# Tuning a minibinder against a phytoene synthase

The target was a truncated phytoene synthase from an unclassified Methanothermobacter.

Target sequence: MEMDITVSSYRTMADLEEYLLGSSEVVGLFMASIMGLDTDSYPHARYLGRAMQYVNFIRDIAEDVELGRLYFPLTELERFDLESLDLSEIRGREDNFRSFLRAQIDIYRDWQRRAEEGYRYIPYRYLVPIKTAADMYLWTSRIIERDPLIVYRRKVKPSRGRVVSGALLNMLRLIRPRAAVNEGSI

Starting binder: DDDDDDDIERAVALLLAEVDVFYAINAAQNQARKAAQDGNTPKLRRAIRELIRLIREFPEIDRRLEEALS

A model of the two together, with the target as the first chain:
């Protein structure tokens, strides 16, 4: 039995990535396997699982702080002169926190972009709902980027209307493109 | 075209259910992560079972959506 008082902190980004490999990335791989995707898609599926978890870390900072949990690497906090994400410290260092959280959003978006390179492997019927959900998390990141302190005030979630609109737009946008005459193919 | 057809409304509801299942998959994964960090094996097993159930449900909802759109 492992010690149940073990402090769950990650020193570097590489340490966190090792954790994400064994957790969130496995879920991405499991989904890809269930959908029967070509194994060439698996690196992208890992990035999607990783990205979805990182945006949860960003969105849920206040909840995690109350539970004594810190998922961001200590070197990322140190890079912005932060010792913790406790609201009491952040009120004295709001600009540092804004810069910190925007940097974390940039990391999330890089991973999401790598995940999106795998959308070409996903059949249309699965891609529509998957991309809709991913688009909503990207929307959440945009709201937080504009006002990083919002994570201490409320959980940023899209309205049902935004989800509906996004789903319908993706259904239309992802219908097979009209056969456009390009060089050398159709 | 103003469609009040029950089939269209049903298709939209099923598409949103697929989106909701994907959200629920992410939530179940988050619960599993927290349970693993806490060393709570019973909670971890429950979260993993829920995760597997949700992943298996996704193709079924997709099939019903295809039926509604046909």
């Amino acid at each position: 039995m492992e010690m149940d008082i073990t402090v769950s902190s990650y020193r570097t980004m590489a340490d966190l990535e090792e954790y994400l490999l064994g957790s969130s990335e496995v879920v991405g791989l499991f989904m890809a396997s269930i959908m029967g995707l070509d194994t060439d898609s698996y690196p992208h599926a890992r990035y999607l699982g990783r990205a979805m978890q990182y945006v949860n870390f960003i969105r849920d900072i206040a909840e995690d702080v109350e539970l004594g949990r810190l998922y961001f690497p200590l070197t990322e906090l140190e890079r912005f002169d932060l010792e913790s994400l406790d609201l009491s410290e952040i009120r004295g260092r709001e600009d540092n926190f804004r810069s910190f959280l925007r940097a974390q959003i940039d990391i999330y978006r890089d991973w999401q972009r790598r995940a999106e390179e795998g959308y070409r492997y996903i059949p249309y019927r699965y891609l529509v709902p998957i991309k809709t959900a991913a688009d909503m998390y990207l929307w959440t990141s945009r709201i937080i980027e504009r006002d990083p302190l919002i994570v201490y005030r409320r959980k940023v979630k899209p309205s049902r209307g935004r989800v509906v609109s996004g789903a319908l737009l993706n259904m239309l946008r992802l219908i097979r493109p009209r056969a456009a005459v390009n060089e050398g193919s159709i | 075209d103003d469609d009040d057809d029950d089939d269209i409304e049903r298709a939209v509801a099923l598409l949103l259910a697929e989106v909701d299942v994907f959200y629920a998959i992410n939530a179940a994964q988050n619960q599993a992560r927290k349970a693993a960090q806490d060393g709570n094996t019973p909670k971890l097993r429950r979260a993993i079972r829920e995760l597997i159930r949700l992943i298996r449900e996704f193709p079924e909802i997709d099939r019903r959506l295809e039926e509604a759109l046909s």

Every structure and outcome here was computed rather than measured, so each mutation's effect is a prediction.

## Step 1: Q37->I

Q37->I swapped a polar side chain for a hydrophobic one in the binder's first helix. The starting design had no reliable placement on the target, so Q37 had no known partners. In silico, the variant performed about the same. It also lacked a settled pose, and the start remained the current lead.

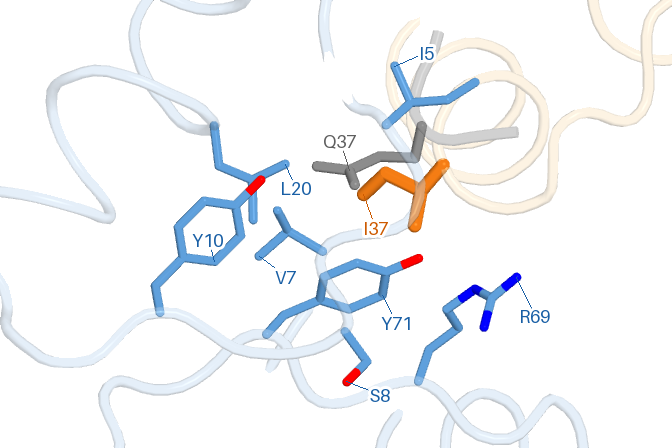
Q37->I near target Y10, R69 and Y71, with the old side chain in gray, the new one in orange and target residues in blue. Throughout, dashed lines are the polar contacts of just the one model drawn; the description keeps to bonds found in a majority of the models.

## Step 2: K34->E/L51->K

K34->E reversed a charge in the first helix, and L51->K added one in the second. Neither original residue had dependable contacts. Predicted affinity was essentially unchanged. With the binder still unplaced, there was little chemistry to interpret, and neither mutation was kept.

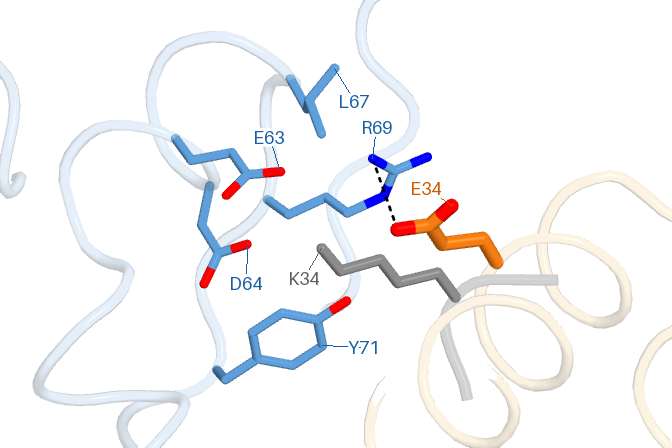
K34->E near target E63, D64, R69 and Y71.

## Step 3: F22->Y/N30->D/K34->Q

F22->Y/N30->D/K34->Q altered three first-helix residues, none with established partners. The variant outperformed the start in silico and became the current lead.

A clear pose emerged. Binder Y22 nestled against the target's hydrophobic M31, M52, I130 and A133. Binder D30 hydrogen-bonded to target N56, though close to the like charge of target D60, and binder Q34 hydrogen-bonded to target R69. Removing a lysine beside that arginine may have eased repulsion, but the glutamate in step 2 had not sufficed, and no single mutation could be credited.

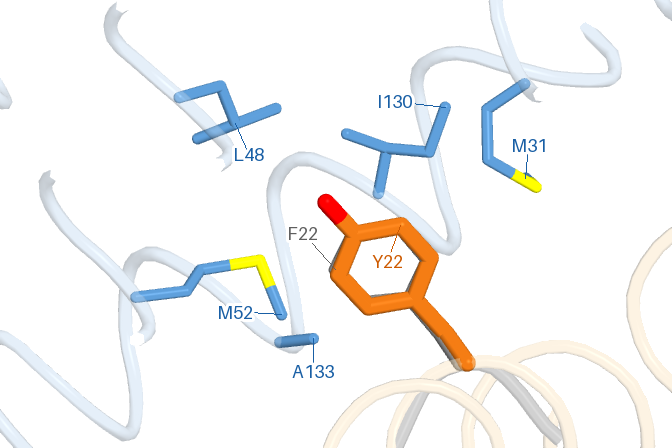
F22->Y among target M31, L48, M52, I130 and A133.

## Step 4: E18->I/Y22->R

E18->I replaced a glutamate resting on target P129, while Y22->R replaced the ring lying against target M31, M52, I130 and A133. The modelled interface deteriorated sharply, and the pose became uncertain. Forcing a charge into a greasy patch was the likelier cause, although the isoleucine may have contributed.

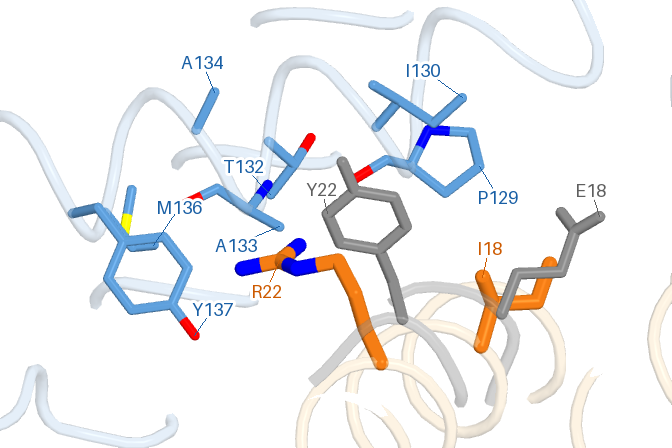
Y22->R/E18->I overlaid on the earlier design's pose, near target P129, I130, A133 and Y137.

## Step 5: Q29->F/Q34->W

Q29->F/Q34->W turned two binder glutamines into aromatics. Q29 had hydrogen-bonded to target S24 and touched V27, and Q34 had hydrogen-bonded to target R69. Predicted affinity was much lower, and no trustworthy pose remained. Large, mostly nonpolar rings probably made poor substitutes at these polar contacts.

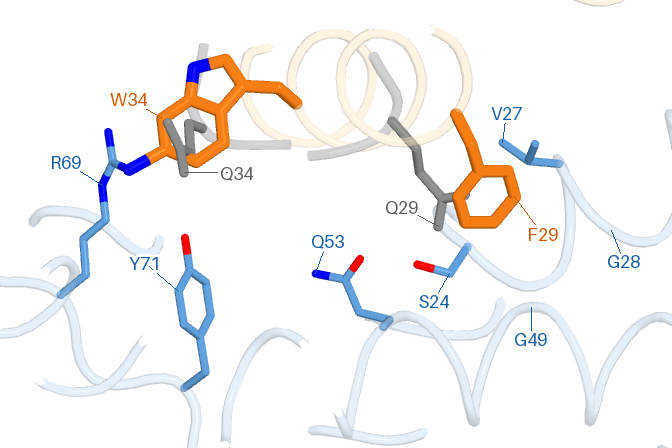
Q29->F/Q34->W with target S24, V27, Q53, R69 and Y71.

## Step 6: N26->V/Q29->K

Binder N26 had hydrogen-bonded to target N56 and Y137, and binder Q29 to target S24. With N26->V/Q29->K, the design badly underperformed the current lead in silico and lost its defined placement. The short, branched valine may have fitted poorly, or the charged lysine may have been unwelcome beside target V27. The pair could not be disentangled.

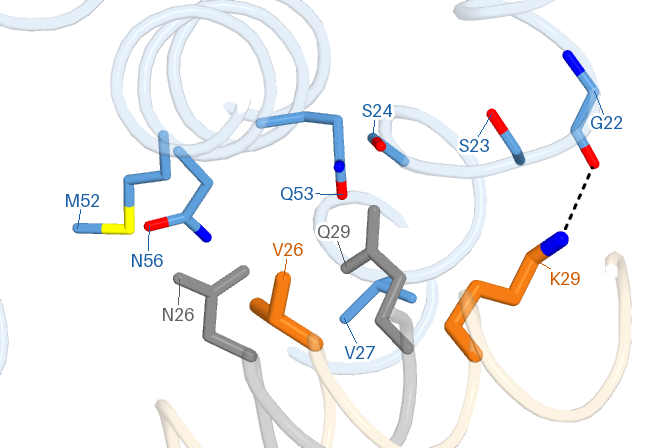
Q29->K/N26->V near target S23, S24, V27, M52 and N56.

## Step 7: D20->L/P59->L

D20->L removed a salt bridge to target R160, and P59->L replaced a second-helix proline that touched target I34. The modelled interface improved greatly, making this the current lead.

Binder L59 still touched target I34, while L20 only grazed target R160 and V163. Elsewhere, binder V19 gained target V128 and A167, and binder Y22 traded target M52 for M35. Binder Y23 lost target Y137, and binder N26 lost its bond to target N56. Leucine favors helices more than proline or aspartate does, so steadier helices may have seated the binder better, though neither mutation was tested alone.

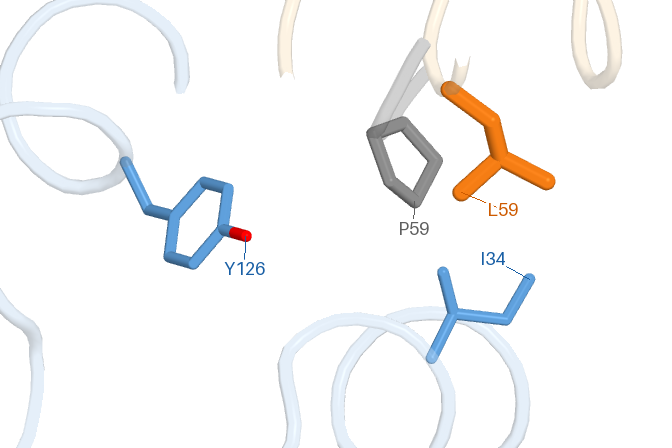
P59->L beside target I34 and Y126.

## Step 8: L16->M/L59->V

L16->M/L59->V exchanged two binder leucines for other hydrophobics. L16 had leaned on target V164 and M171, and L59 on target I34. Predicted affinity fell steeply, leaving no convincing pose. Valine, like proline, is a poorer helix former than leucine, which could fit step 7, but the methionine's share was unknown.

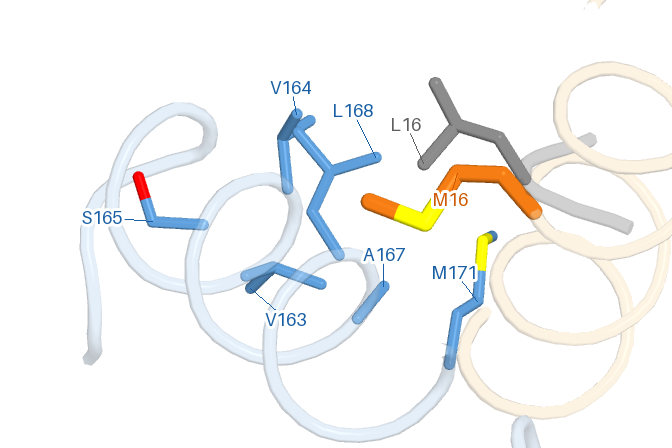
L16->M laid onto the earlier design's pose, near target V164, A167, L168 and M171.

## Step 9: E18->M

E18->M changed only the binder glutamate lying against target P129. This variant far outperformed the current lead in silico and took its place.

Binder M18 retained target P129 and also reached Y126, while binder I55 gained contact with target F30. Here the credit belonged to a single mutation. A flexible, nonpolar side chain probably suited the proline and tyrosine rings better than a carboxylate, which is costly to shield from water.

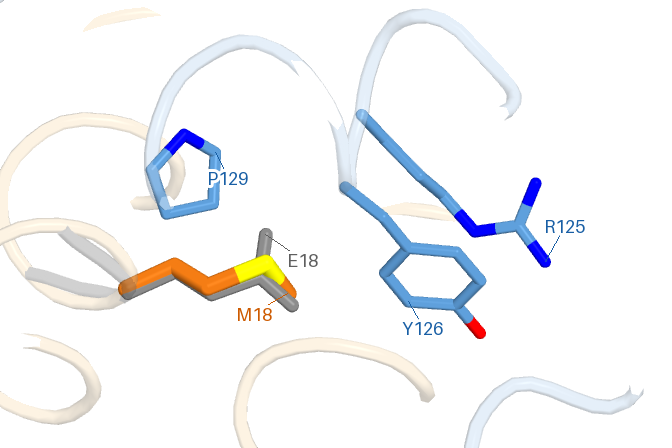
E18->M next to target R125, Y126 and P129.

## Step 10: V12->A/Y22->P/Y23->F

V12->A/Y22->P/Y23->F affected the first helix. V12 had brushed target L168 and M171, Y22 had covered target M31, M35, P129, I130 and A133, and Y23 had rested on target A133 and M136. The design underperformed by a wide margin in silico and could no longer be placed reliably. Proline was the main suspect, since it both removed a well-packed ring and was liable to kink the helix.

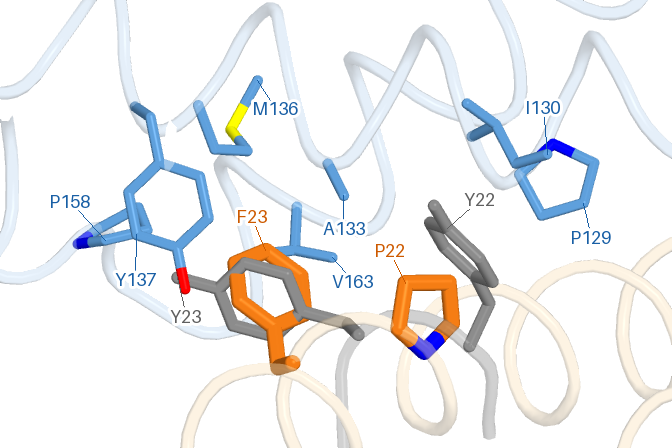
Y23->F/Y22->P with target P129, I130, A133, M136 and P158.

## Step 11: L16->H/Q34->Y/F58->V

Before L16->H/Q34->Y/F58->V, binder L16 touched target V164, Q34 lightly met target E63 and R69, and F58 lay against target M35 and Y126. The mutations made the modelled interface much worse and the pose unclear. Shrinking F58 plausibly left a hydrophobic gap, and the ring at binder position 34 echoed step 5, but the blame could not be assigned.

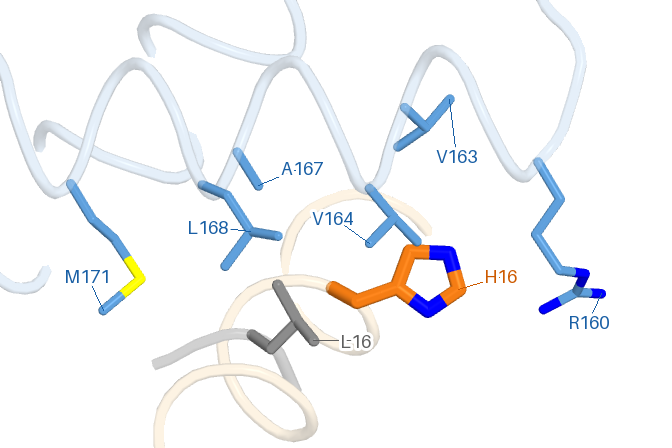
L16->H near target V163, V164, A167 and M171.

## Step 12: L20->M/D62->K

L20->M altered a residue skimming target R160, V163 and V164. D62->K reversed a charge that had formed a salt bridge with target R125, along with a hydrogen bond to Y126. Predicted affinity was far lower.

Binder M20 packed against target R160 and V163, but K62 merely touched target Y126, with both polar links gone. Binder Q29 also lost its bond to the backbone of target S23. Placing a positive charge near the arginine probably outweighed any added packing.

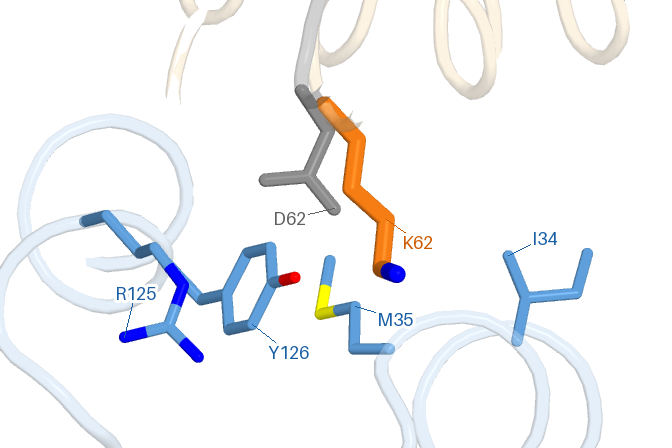
D62->K near target I34, M35, R125 and Y126.

## Step 13: R64->E

R64->E reversed the charge of a second-helix residue with no consistent target partner. In silico, it roughly matched the current lead and was not kept. Binder E64 made no lasting contact either, which probably explained the indifference. A new hydrogen bond between binder Q37 and target Y71 brought no evident benefit.

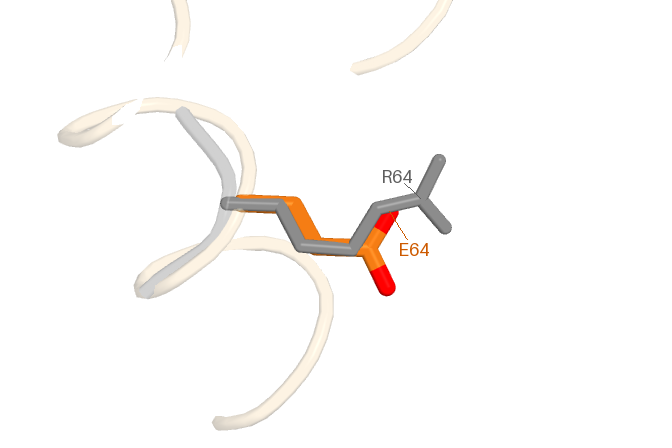
R64->E, with no target residue close enough to be drawn.

## Step 14: Y23->M/D62->T

Y23->M replaced the ring on target A133 and M136, and D62->T removed the acid paired with target R125 and Y126. The modelled interface deteriorated substantially.

Binder M23 kept the tyrosine's partners and added target V163. Binder T62 touched target R125 and Y126 without a salt bridge or hydrogen bond, and binder Y22 lost target M35. Together with step 12, this suggested that the aspartate's polar links mattered, although both tests included another mutation.

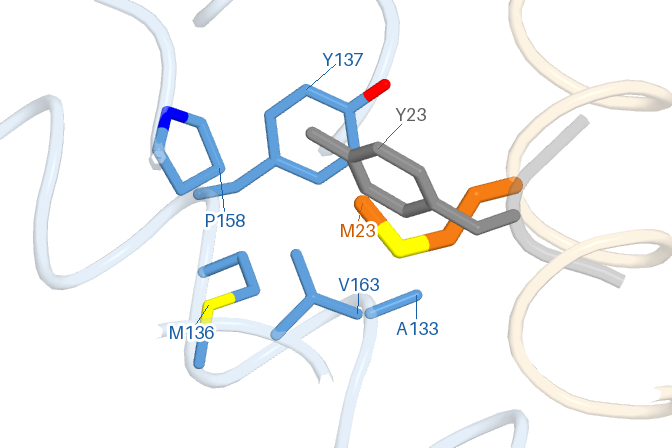
Y23->M among target A133, M136, Y137, P158 and V163.

## Step 15: V19->M/Y22->L

V19->M enlarged a residue tucked among target V128, P129, T132 and A167. Y22->L shrank its neighbor on the patch around target M31 and I130. The variant heavily underperformed the current lead in silico.

Binder M19 lost target V128 and A167 while picking up V163, and L22 held on to target P129 alone. Binder L15 and L16 also slipped off target Y124 and V164, respectively. Hydrophobicity alone apparently was not enough, and this surface seemed to need the original shapes.

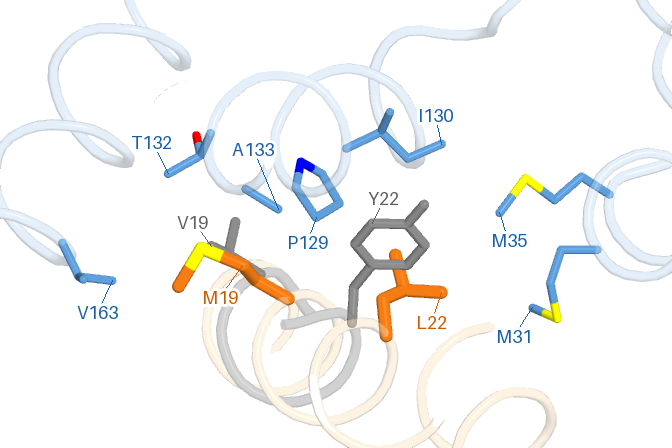
V19->M/Y22->L with target M31, M35, P129, I130, T132 and A133.

## Step 16: N26->L/Q29->H

By now, binder N26 only skirted target M52, A133 and Y137, while Q29 touched target V27 and hydrogen-bonded to the backbone of S23. N26->L/Q29->H gave higher predicted affinity and became the current lead.

Binder L26 packed against target M52. Binder H29 preserved the backbone bond and lay against target S24 and V27, and binder Y23 gained target P158. Leucine may have reached further than the valine of step 6, while histidine offered a hydrogen bond unavailable to phenylalanine, without lysine's full charge. Either could have driven the gain.

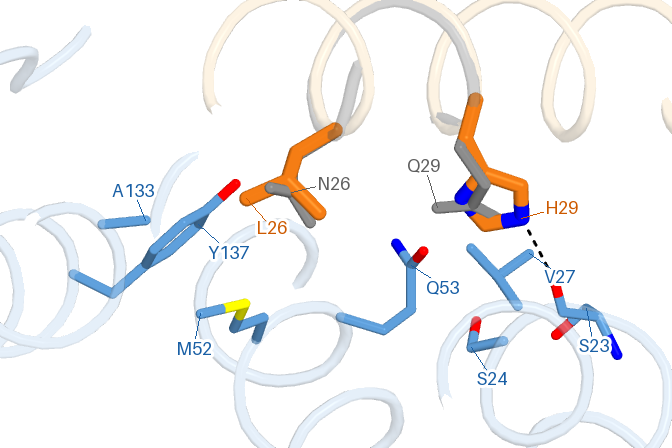
Q29->H/N26->L near target S23, S24, V27, M52 and Y137.

## Step 17: L16->K/Y23->W

L16->K changed the residue on target V164, and Y23->W enlarged the ring on target A133, M136 and P158. The modelled interface held about level, so the current lead stood.

Binder K16 still touched target V164, and W23 additionally reached target Y137 and V163, but binder Y22 lost target M35. Gains and losses may have cancelled. The tolerated lysine hinted that the other mutations mattered more than position 16 in steps 8 and 11.

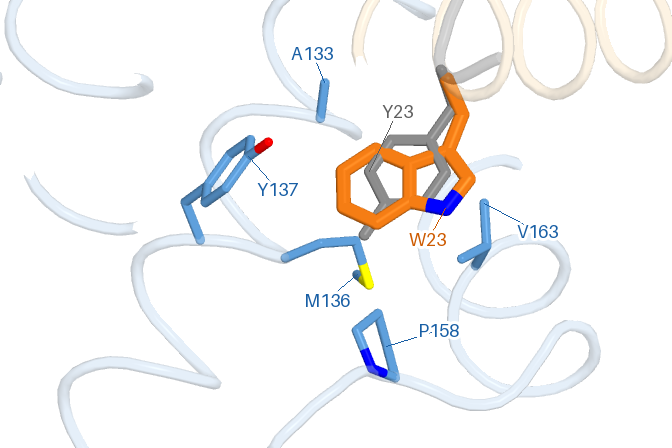
Y23->W among target A133, M136, Y137, P158 and V163.

## The resulting design

The best design came from step 16 and carried E18->M/D20->L/F22->Y/N26->L/Q29->H/N30->D/K34->Q/P59->L. It far outperformed the start in silico, with a confidently modelled interface.

Final binder: DDDDDDDIERAVALLLAMVLVYYAILAAHDQARQAAQDGNTPKLRRAIRELIRLIREFLEIDRRLEEALS

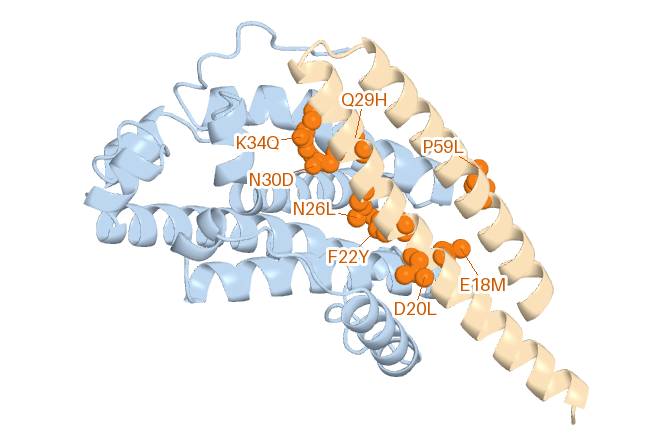
The whole final complex, with the target in pale blue, the binder in pale orange and side chains that differ from the start as orange spheres.

## What this target wants

The predictions favored a well-fitted hydrophobic face on the binder's first helix. It set M18 against target Y126 and P129, a compact V19 against target V128 and A167, and aromatic Y22 across target M31, M35 and I130. Around these lay a large ring at position 23, L26 on target M52 and L15 on target Y124. The second helix added I55 and F58 against target F30 and M35, with helix-friendly leucine at 59.

Polar partners were favored at the ends. Binder H29 bonded to the backbone of target S23, and binder D62 paired with target R125 and Y126. Binder Q34 and D38 engaged target R69, while binder R33 and Q37 bonded to target Y19, though R33 and D38 were never varied.

The predictions argued against arginine, proline or leucine at binder position 22, extra bulk at 19, a smaller residue at 58, aromatics at 34, phenylalanine or lysine at 29, valine at 26 or 59, and losing the acid at 62. Those warnings all came from combined mutations and remain inferences. The clearest single preference was for methionine over glutamate at position 18.